# Sequence changes in an antibody Fv against ribosomal protein uL29

The target was bacterial large ribosomal subunit protein uL29: MPKTTTTYGDLLGKTPDELRAELKAAKEELFQLRFQLAIKQLENTAKIGEVRHRVAQLTAALNESLLKAKGA

The starting Fv, numbered sequentially along its heavy (H:) and light (L:) chains, was: VH: EVQLVQSGPELKKPGASVKVSCKASGYTFTDAFMNWVRQAPGQGLEWMGWIDPEEGRLTYADDFKGRFVFSLDTSVSTAYLQISSLKAEDTAVYYCERLGYDPNWGQGTLVTVSS VL: DIQVTQSPSSLSASVGDRVTITCITSTDVKNYMNWYQQKPGKVPKLLISGTSKLEPGVPSRFSGSGSGTDFTLTISSLQPEDVATYYCLQVYNTPFTFGQGTKVEIK

A model of the two together, with the target as the first chain:
Amino acid sequence: MPKTTTTYGDLLGKTPDELRAELKAAKEELFQLRFQLAIKQLENTAKIGEVRHRVAQLTAALNESLLKAKGA
Amino acid sequence: EVQLVQSGPELKKPGASVKVSCKASGYTFTDAFMNWVRQAPGQGLEWMGWIDPEEGRLTYADDFKGRFVFSLDTSVSTAYLQISSLKAEDTAVYYCERLGYDPNWGQGTLVTVSS
Amino acid sequence: DIQVTQSPSSLSASVGDRVTITCITSTDVKNYMNWYQQKPGKVPKLLISGTSKLEPGVPSRFSGSGSGTDFTLTISSLQPEDVATYYCLQVYNTPFTFGQGTKVEIK
């Protein structure tokens, strides 16, 4: 099992500001991986899929967090 | 199969504008950076800059800051190069290119600027 | 900006000759050098990425070497179909920079 097993439930425990910061960092990581792939320097191409999934999870958690704030 | 298909040749007068299109097919348009490369008649290749279709990040090489504008329409998988205030020295073939991929070049668009 | 100086600007050689083309960069670009071939009237084609990685379908007579600031494209035995202009491109930092090109002809 991977050592970094952050669940979606763990993300929902974070503030919108924390989620925005992590989302920004994940998007920057994805950009750098895609750049490395384009210049044929990326060894672990599976990492792109992993980081894309993490971006999707963070996006969903942030949206859910913002909806709960509005519904309150 | 991957294709980059560019718009046809253009004949323009100095001071006019031109917009070159580069339509991508055969891959997910947002997966790859799009580069623009200029080749003046009988000259070498010049890297003009790039645009990332996923996030819209772009960079222009110094000689291409100003009159040259990159843009996208992701709904039709198309990249654009617009050149304003055309000068005679803008006469060249303009290529779109997916950096580091094969096949990775459009067929080129000749822009001729002549009085 | 990283300057790339390519030499020679042109050369003429016989079929079967060994041909070398050199690119020198103004700063360290590690192994981030690509090589392109442009045959007359054609669009450019990527031959080598990452200094030495031969692209699929490229004949094994092509090879790349170097690192840091000094890079070489070698054609071990020149063939008639290799008549083209060759360009290096550093992809270490934007703006990316092409060498000026080397026109290769058959005597």
């Amino acid at each position: 099992m991977p050592k970094t097993t952050t669940t979606y439930g763990d993300l929902l425990g974070k503030t919108p500001d924390e989620l925005r910061a992590e989302l920004k960092a994940a998007k920057e990581e994805l950009f750098q991986l895609r750049f490395q792939l384009a210049i044929k320097q990326l060894e672990n191409t599976a990492k792109i899929g992993e980081v894309r999934h993490r971006v999707a999870q963070l996006t969903a958690a942030l949206n859910e967090s913002l909806l709960k704030a509005k519904g309150a | 199969e991957v294709q980059l298909v560019q718009s046809g040749p253009e004949l323009k007068k100095p001071g006019a504008s031109v917009k070159v299109s580069c339509k991508a097919s055969g891959y997910t348009f947002t997966d790859a950076f799009m580069n623009w490369v200029r080749q003046a008649p009988g000259q070498g290749l010049e890297w003009m800059g790039w645009i990332d279709p996923e996030e819209g990040r772009l960079t222009y090489a110094d000689d291409f800051k100003g009159r040259f504008v990159f843009s996208l329409d992701t709904s039709v998988s198309t990249a654009y190069l617009q050149i304003s205030s055309l000068k005679a020295e803008d006469t060249a073939v303009y290529y779109c290119e997916r950096l580091g991929y094969d096949p990775n070049w459009g067929q080129g668009t000749l822009v001729t600027v002549s009085s | 900006d990283i300057q790339v100086t390519q030499s020679p600007s042109s050369l003429s050689a016989s079929v079967g000759d060994r041909v070398t083309i050199t690119c020198i960069t103004s700063t360290d670009v590690k192994n981030y050098m690509n090589w392109y071939q442009q045959k007359p009237g054609k669009v450019p084609k990527l031959l080598i990425s990452g200094t030495s990685k031969l692209e699929p379908g490229v004949p094994s007579r092509f090879s790349g070497s170097g690192s840091g600031t000094d890079f070489t494209l070698t054609i071990s035995s020149l063939q008639p179909e290799d008549v083209a202009t060759y360009y290096c491109l550093q992809v270490y930092n934007t703006p990316f920079t092409f060498g000026q090109g080397t026109k290769v002809e058959i005597k």

All structures and effects on binding were computed, not measured.

(1) L:S49G had a favorable predicted effect on complex formation. This framework position lay at the edge of target K40, making only marginal contact as either serine or glycine. Elsewhere, H:E54 lost its salt bridge to target R34. Removing the side chain may have left more room for the lysine, but the contacts did not explain the gain. The variant became the baseline.

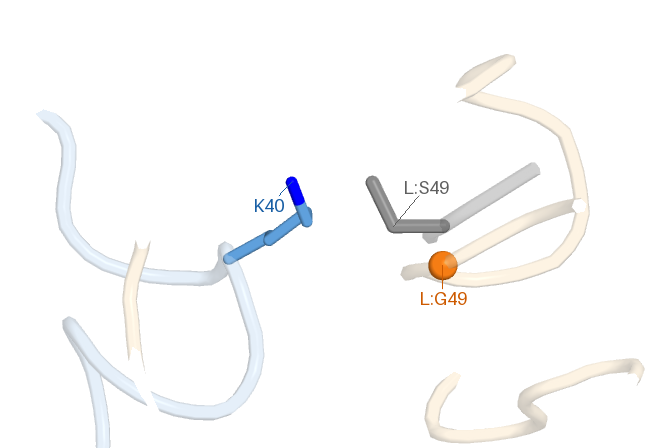
L:S49G beside target K40, with the old side chain in gray, the new one in orange and target residues in blue. In every panel, a dashed line is a polar contact in that particular model; a bond that most other predictions lack is treated as absent in the text.

(2) The H:F33Y variant was predicted to bind the target far worse. In the baseline, this CDR-H1 phenylalanine lay against target F31, R34, F35 and A38. The tyrosine variant could not be placed reliably, so its contacts were unknown. A closely fitted, largely nonpolar site may have had neither room nor a partner for the added hydroxyl. Phenylalanine was retained.

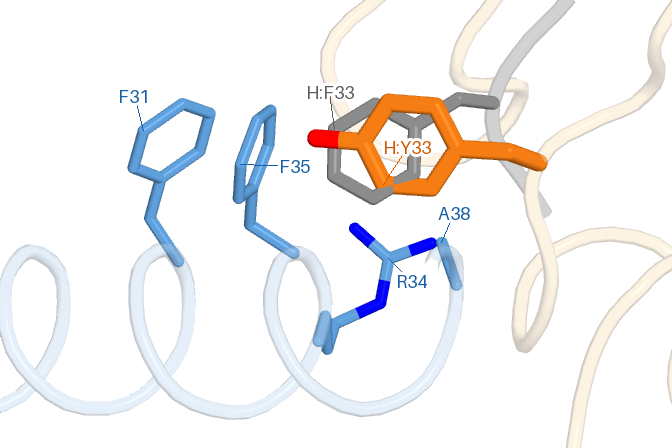
H:F33Y with target F31, R34, F35 and A38.

(3) With L:Y32R, the binder was expected to bind about as tightly as the baseline. Both residues at this CDR-L1 position rested on target I39 and Q41, although L:N31 lost its hydrogen bond to target Q41. The long arginine side chain apparently supplied much of the packing that the ring had provided. The change was not adopted.

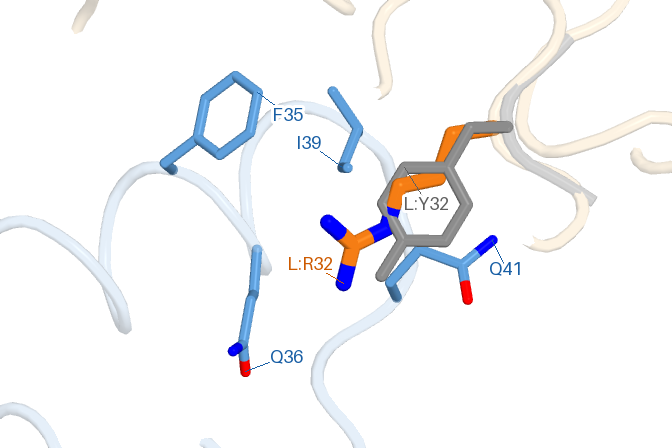
L:Y32R with target F35, Q36, I39 and Q41.

(4) H:D31E and L:G49D together had an unfavorable predicted effect on complex formation. In CDR-H1, H:D31 had made a backbone hydrogen bond to target R34 and a salt bridge to target R52, whereas glutamate only grazed R34. The framework residue L:D49 gained a salt bridge to target K40, and H:E54 regained one to target R34. However, the hydrogen bonds from L:N31 to target Q41 and from L:K53 to the target K40 backbone disappeared. The loss could not be assigned to either change alone, and neither was kept.

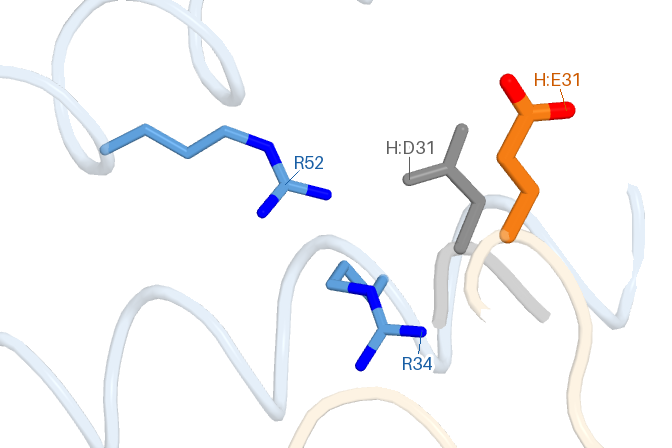
H:D31E with target R34 and R52.

(5) The H:D52E variant was predicted to bind the target worse. This CDR-H2 residue kept its packing against target F31 but lost its salt bridge to target R34. H:D31 and H:E54 formed salt bridges to that arginine instead, while giving up a backbone hydrogen bond and packing with it, respectively. L:K53 also lost its bond to the target K40 backbone. Because the charge was unchanged, the extra methylene probably misplaced the carboxylate. Aspartate was retained.

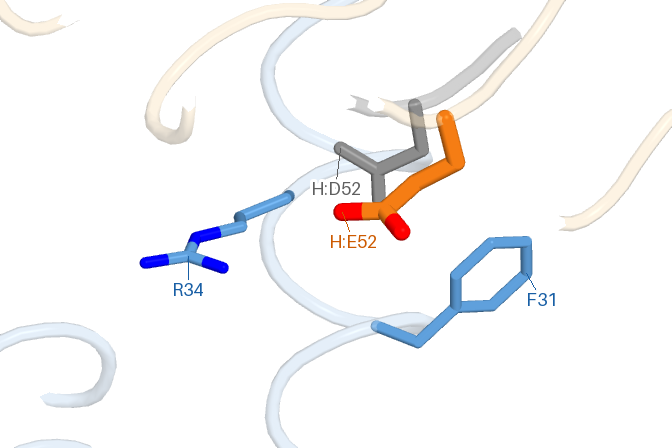
H:D52E with target F31 and R34.

(6) With H:Y101F, the binder was expected to bind about as tightly as before. Neither ring at this CDR-H3 position made a persistent contact with the target, which suggested that the hydroxyl contributed little in this baseline. Tyrosine stayed.

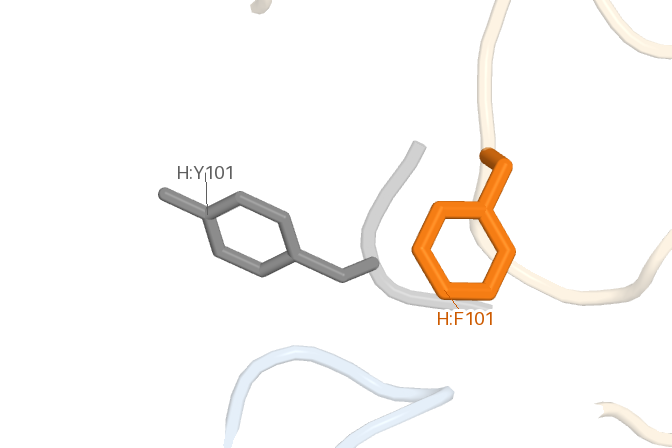
H:Y101F, with the old binder superimposed on the new pose and no target residue near enough to draw.

(7) For H:G100R, the computed consequence was a loss in binding. The CDR-H3 glycine had only brushed target A38, and no dependable pose was obtained with arginine. A bulky side chain may have crowded the interface, or the loop may have needed the backbone freedom of glycine. The baseline was unchanged.

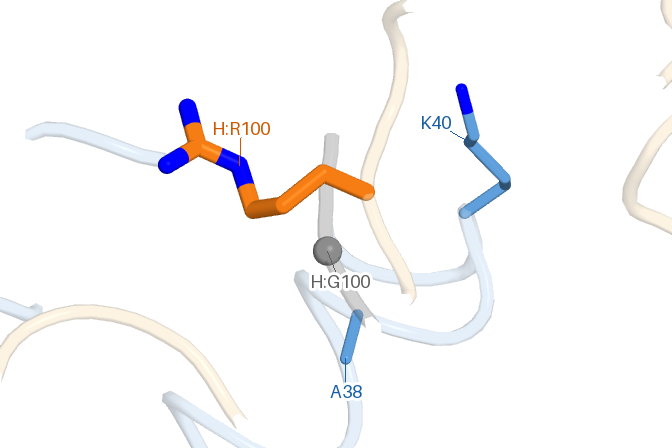
H:G100R with target A38 and K40.

(8) The H:E55T variant was predicted to bind the target better. This CDR-H2 position was peripheral: glutamate lightly touched target K27, and threonine lightly touched target F31. Elsewhere, H:E54 recovered its salt bridge to target R34, H:Y101 packed against target L37 and L:L46 against target K40, while L:K53 lost its bond to that lysine's backbone. Removing a charge from an acidic loop may have helped neighboring H:E54 settle against the arginine. The change was carried forward.

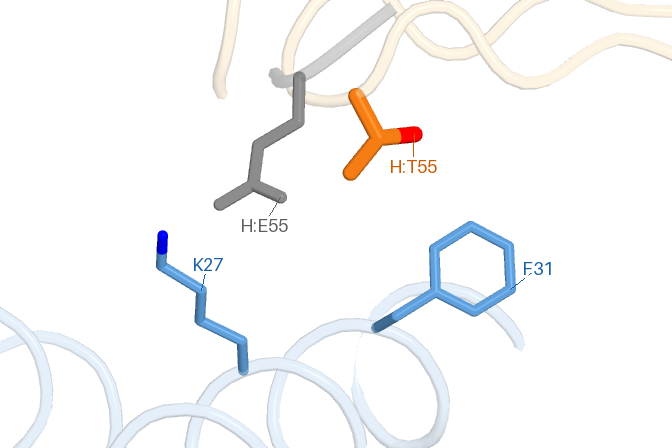
H:E55T with target K27 and F31.

(9) With H:G100S, the binder was expected to bind much less tightly. In the new baseline, the glycine made a backbone hydrogen bond to target K40, whereas serine only skimmed target A38 and K40. H:Y101 took up a backbone bond to that lysine, and H:W50 gained packing on target F31. Against this, H:F33 lost its packing on target A38, and H:D31 and L:N31 lost backbone bonds to target R34 and Q41, respectively. As with arginine, a lack of space or flexibility was a plausible cause. Glycine was retained.

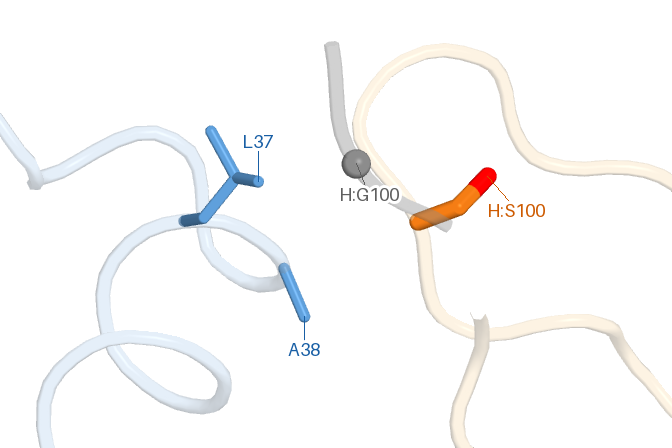
H:G100S with target L37 and A38.

(10) H:L99F had an unfavorable predicted effect on complex formation. The CDR-H3 leucine had rested on target A38, and phenylalanine also reached target I39. L:K53 regained its bond to the target K40 backbone, but L:L46 lost its packing on that residue, and H:D31 lost its bonds to target R34 and R52. The larger ring may have gained local contact at the expense of the overall fit. The change was discarded.

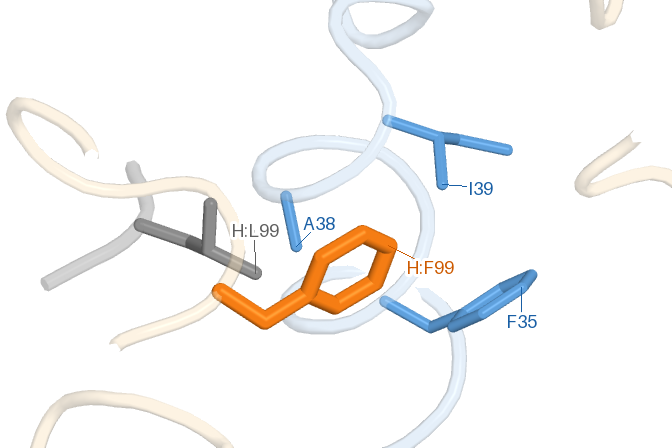
H:L99F with target F35, A38 and I39.

(11) The H:T55D variant was predicted to bind the target worse. Threonine had grazed target F31, while aspartate had no consistent contact. H:E54 lost its salt bridge to target R34, L:N31 its backbone bond to target Q41, and L:L46 its packing on target K40, although L:K53 again bonded to that lysine's backbone. Both acidic residues had now fared worse than threonine, suggesting that negative charge was unfavorable here. Threonine stayed.

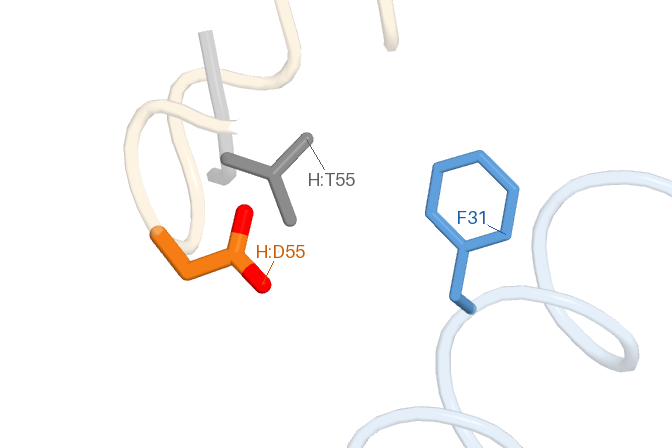
H:T55D with target F31.

(12) With H:P103R, the binder was expected to bind more tightly. The CDR-H3 proline had scarcely reached target K40. Arginine packed against that lysine and hydrogen-bonded to the backbone of target A38, with no contacts lost elsewhere. Its length probably let it deliver a donor to a backbone carbonyl near the end of the target helix. The variant became the baseline.

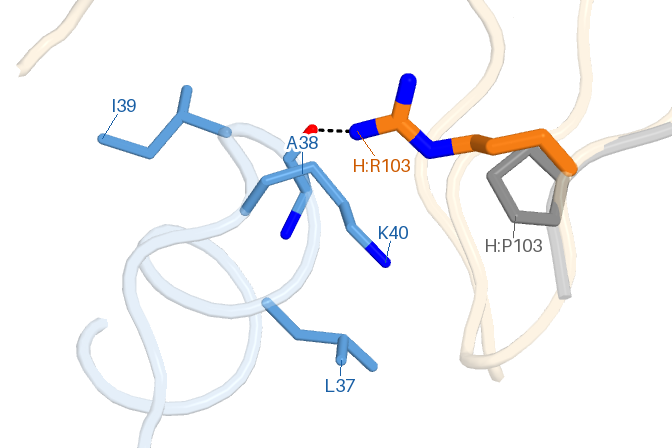
H:P103R with target L37, A38, I39 and K40.

(13) For H:R57H, the computed consequence was essentially no difference in binding. The CDR-H2 arginine had formed a salt bridge with target E28 and packed against target F31, and histidine kept only the packing. The salt bridge therefore seemed dispensable, as is common for ion pairs exposed to water. Arginine remained in the baseline.

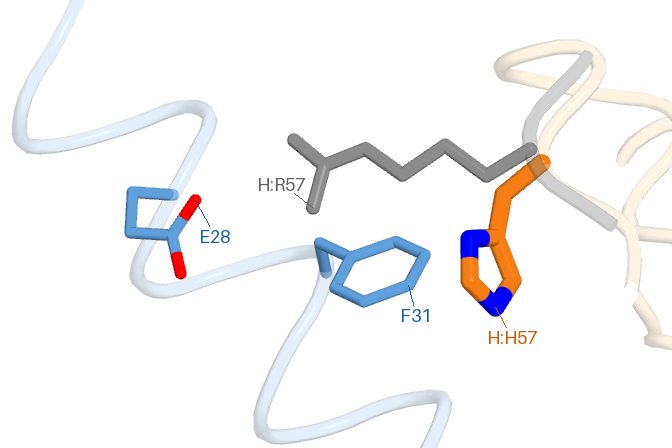
H:R57H with target E28 and F31.

(14) The variant combining H:A32G and L:F96W was predicted to bind the target better. The CDR-H1 position made only glancing contact with target R34 before and after. In CDR-L3, phenylalanine had packed on target I39, and tryptophan covered both target F35 and I39. H:W50 lost its packing on target A38 and I39, and H:D31 its backbone bond to target R34. Broader hydrophobic coverage by the indole was a plausible explanation, but neither change was tested alone. Both were carried forward.

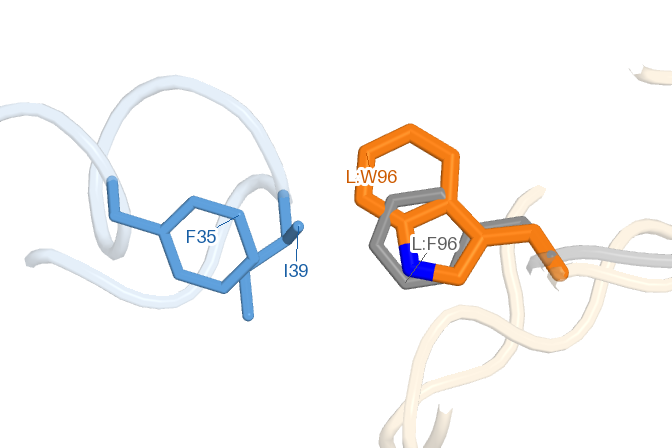
L:F96W with target F35 and I39.

(15) With H:L99F, now on the updated baseline, the binder was expected to bind less tightly. Leucine packed on target A38, and phenylalanine added target F35, with no contact changes elsewhere. The contacts did not explain the loss, though its recurrence suggested that the ring fitted less well. Leucine was retained.

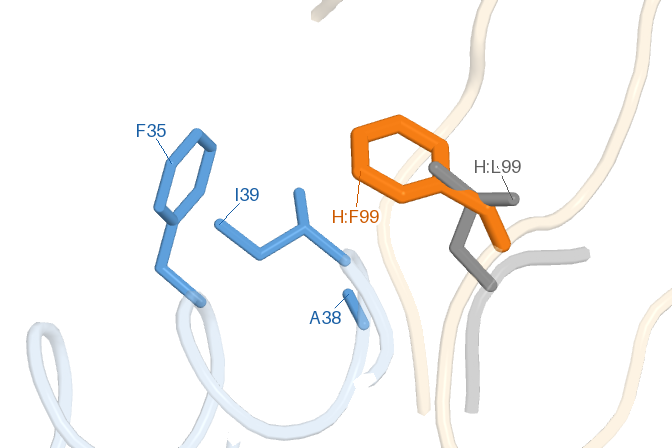
H:L99F with target F35, A38 and I39.

The best design was variant 14, which carried H:A32G, H:E55T, H:P103R, L:S49G and L:F96W. It had a confidently modelled interface and was predicted to bind far better than the starting Fv. Its sequence was: VH: EVQLVQSGPELKKPGASVKVSCKASGYTFTDGFMNWVRQAPGQGLEWMGWIDPETGRLTYADDFKGRFVFSLDTSVSTAYLQISSLKAEDTAVYYCERLGYDRNWGQGTLVTVSS VL: DIQVTQSPSSLSASVGDRVTITCITSTDVKNYMNWYQQKPGKVPKLLIGGTSKLEPGVPSRFSGSGSGTDFTLTISSLQPEDVATYYCLQVYNTPWTFGQGTKVEIK

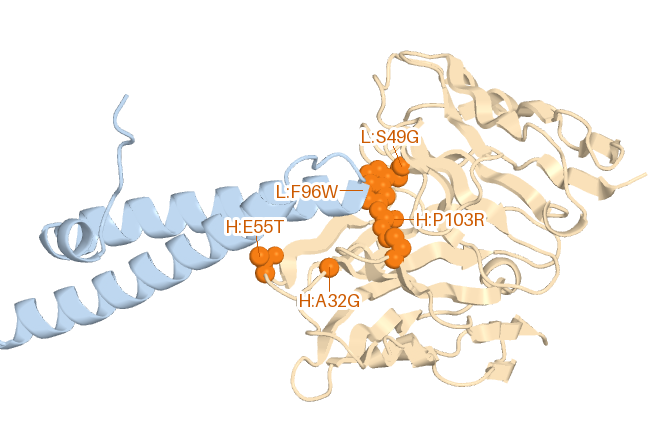
The final complex, with the target in pale blue, the binder in pale orange and side chains that differ from the start as orange spheres.

Overall, the predictions favored close nonpolar packing on the helical face formed by target F31, F35, A38 and I39. The aromatic residues H:F33, H:W50 and L:W96 and the aliphatic H:L99 and L:V91 supplied it. Acidic H:D31, H:D52 and H:E54 met target R34 and R52, with the shorter aspartate preferred at H:52. Around target K40, the favored arrangement was an arginine at H:103 reaching the target A38 backbone, a salt bridge from L:E55, packing from L:L46 and glycine at L:49. L:N31 and L:Y32 engaged target Q41.

The changes tried at L:32, H:57 and H:101 were tolerated. The predictions disfavored tyrosine at H:33, phenylalanine at H:99, negative charge at H:55 and both replacements of glycine at H:100. An extra local contact was not enough by itself to improve predicted binding.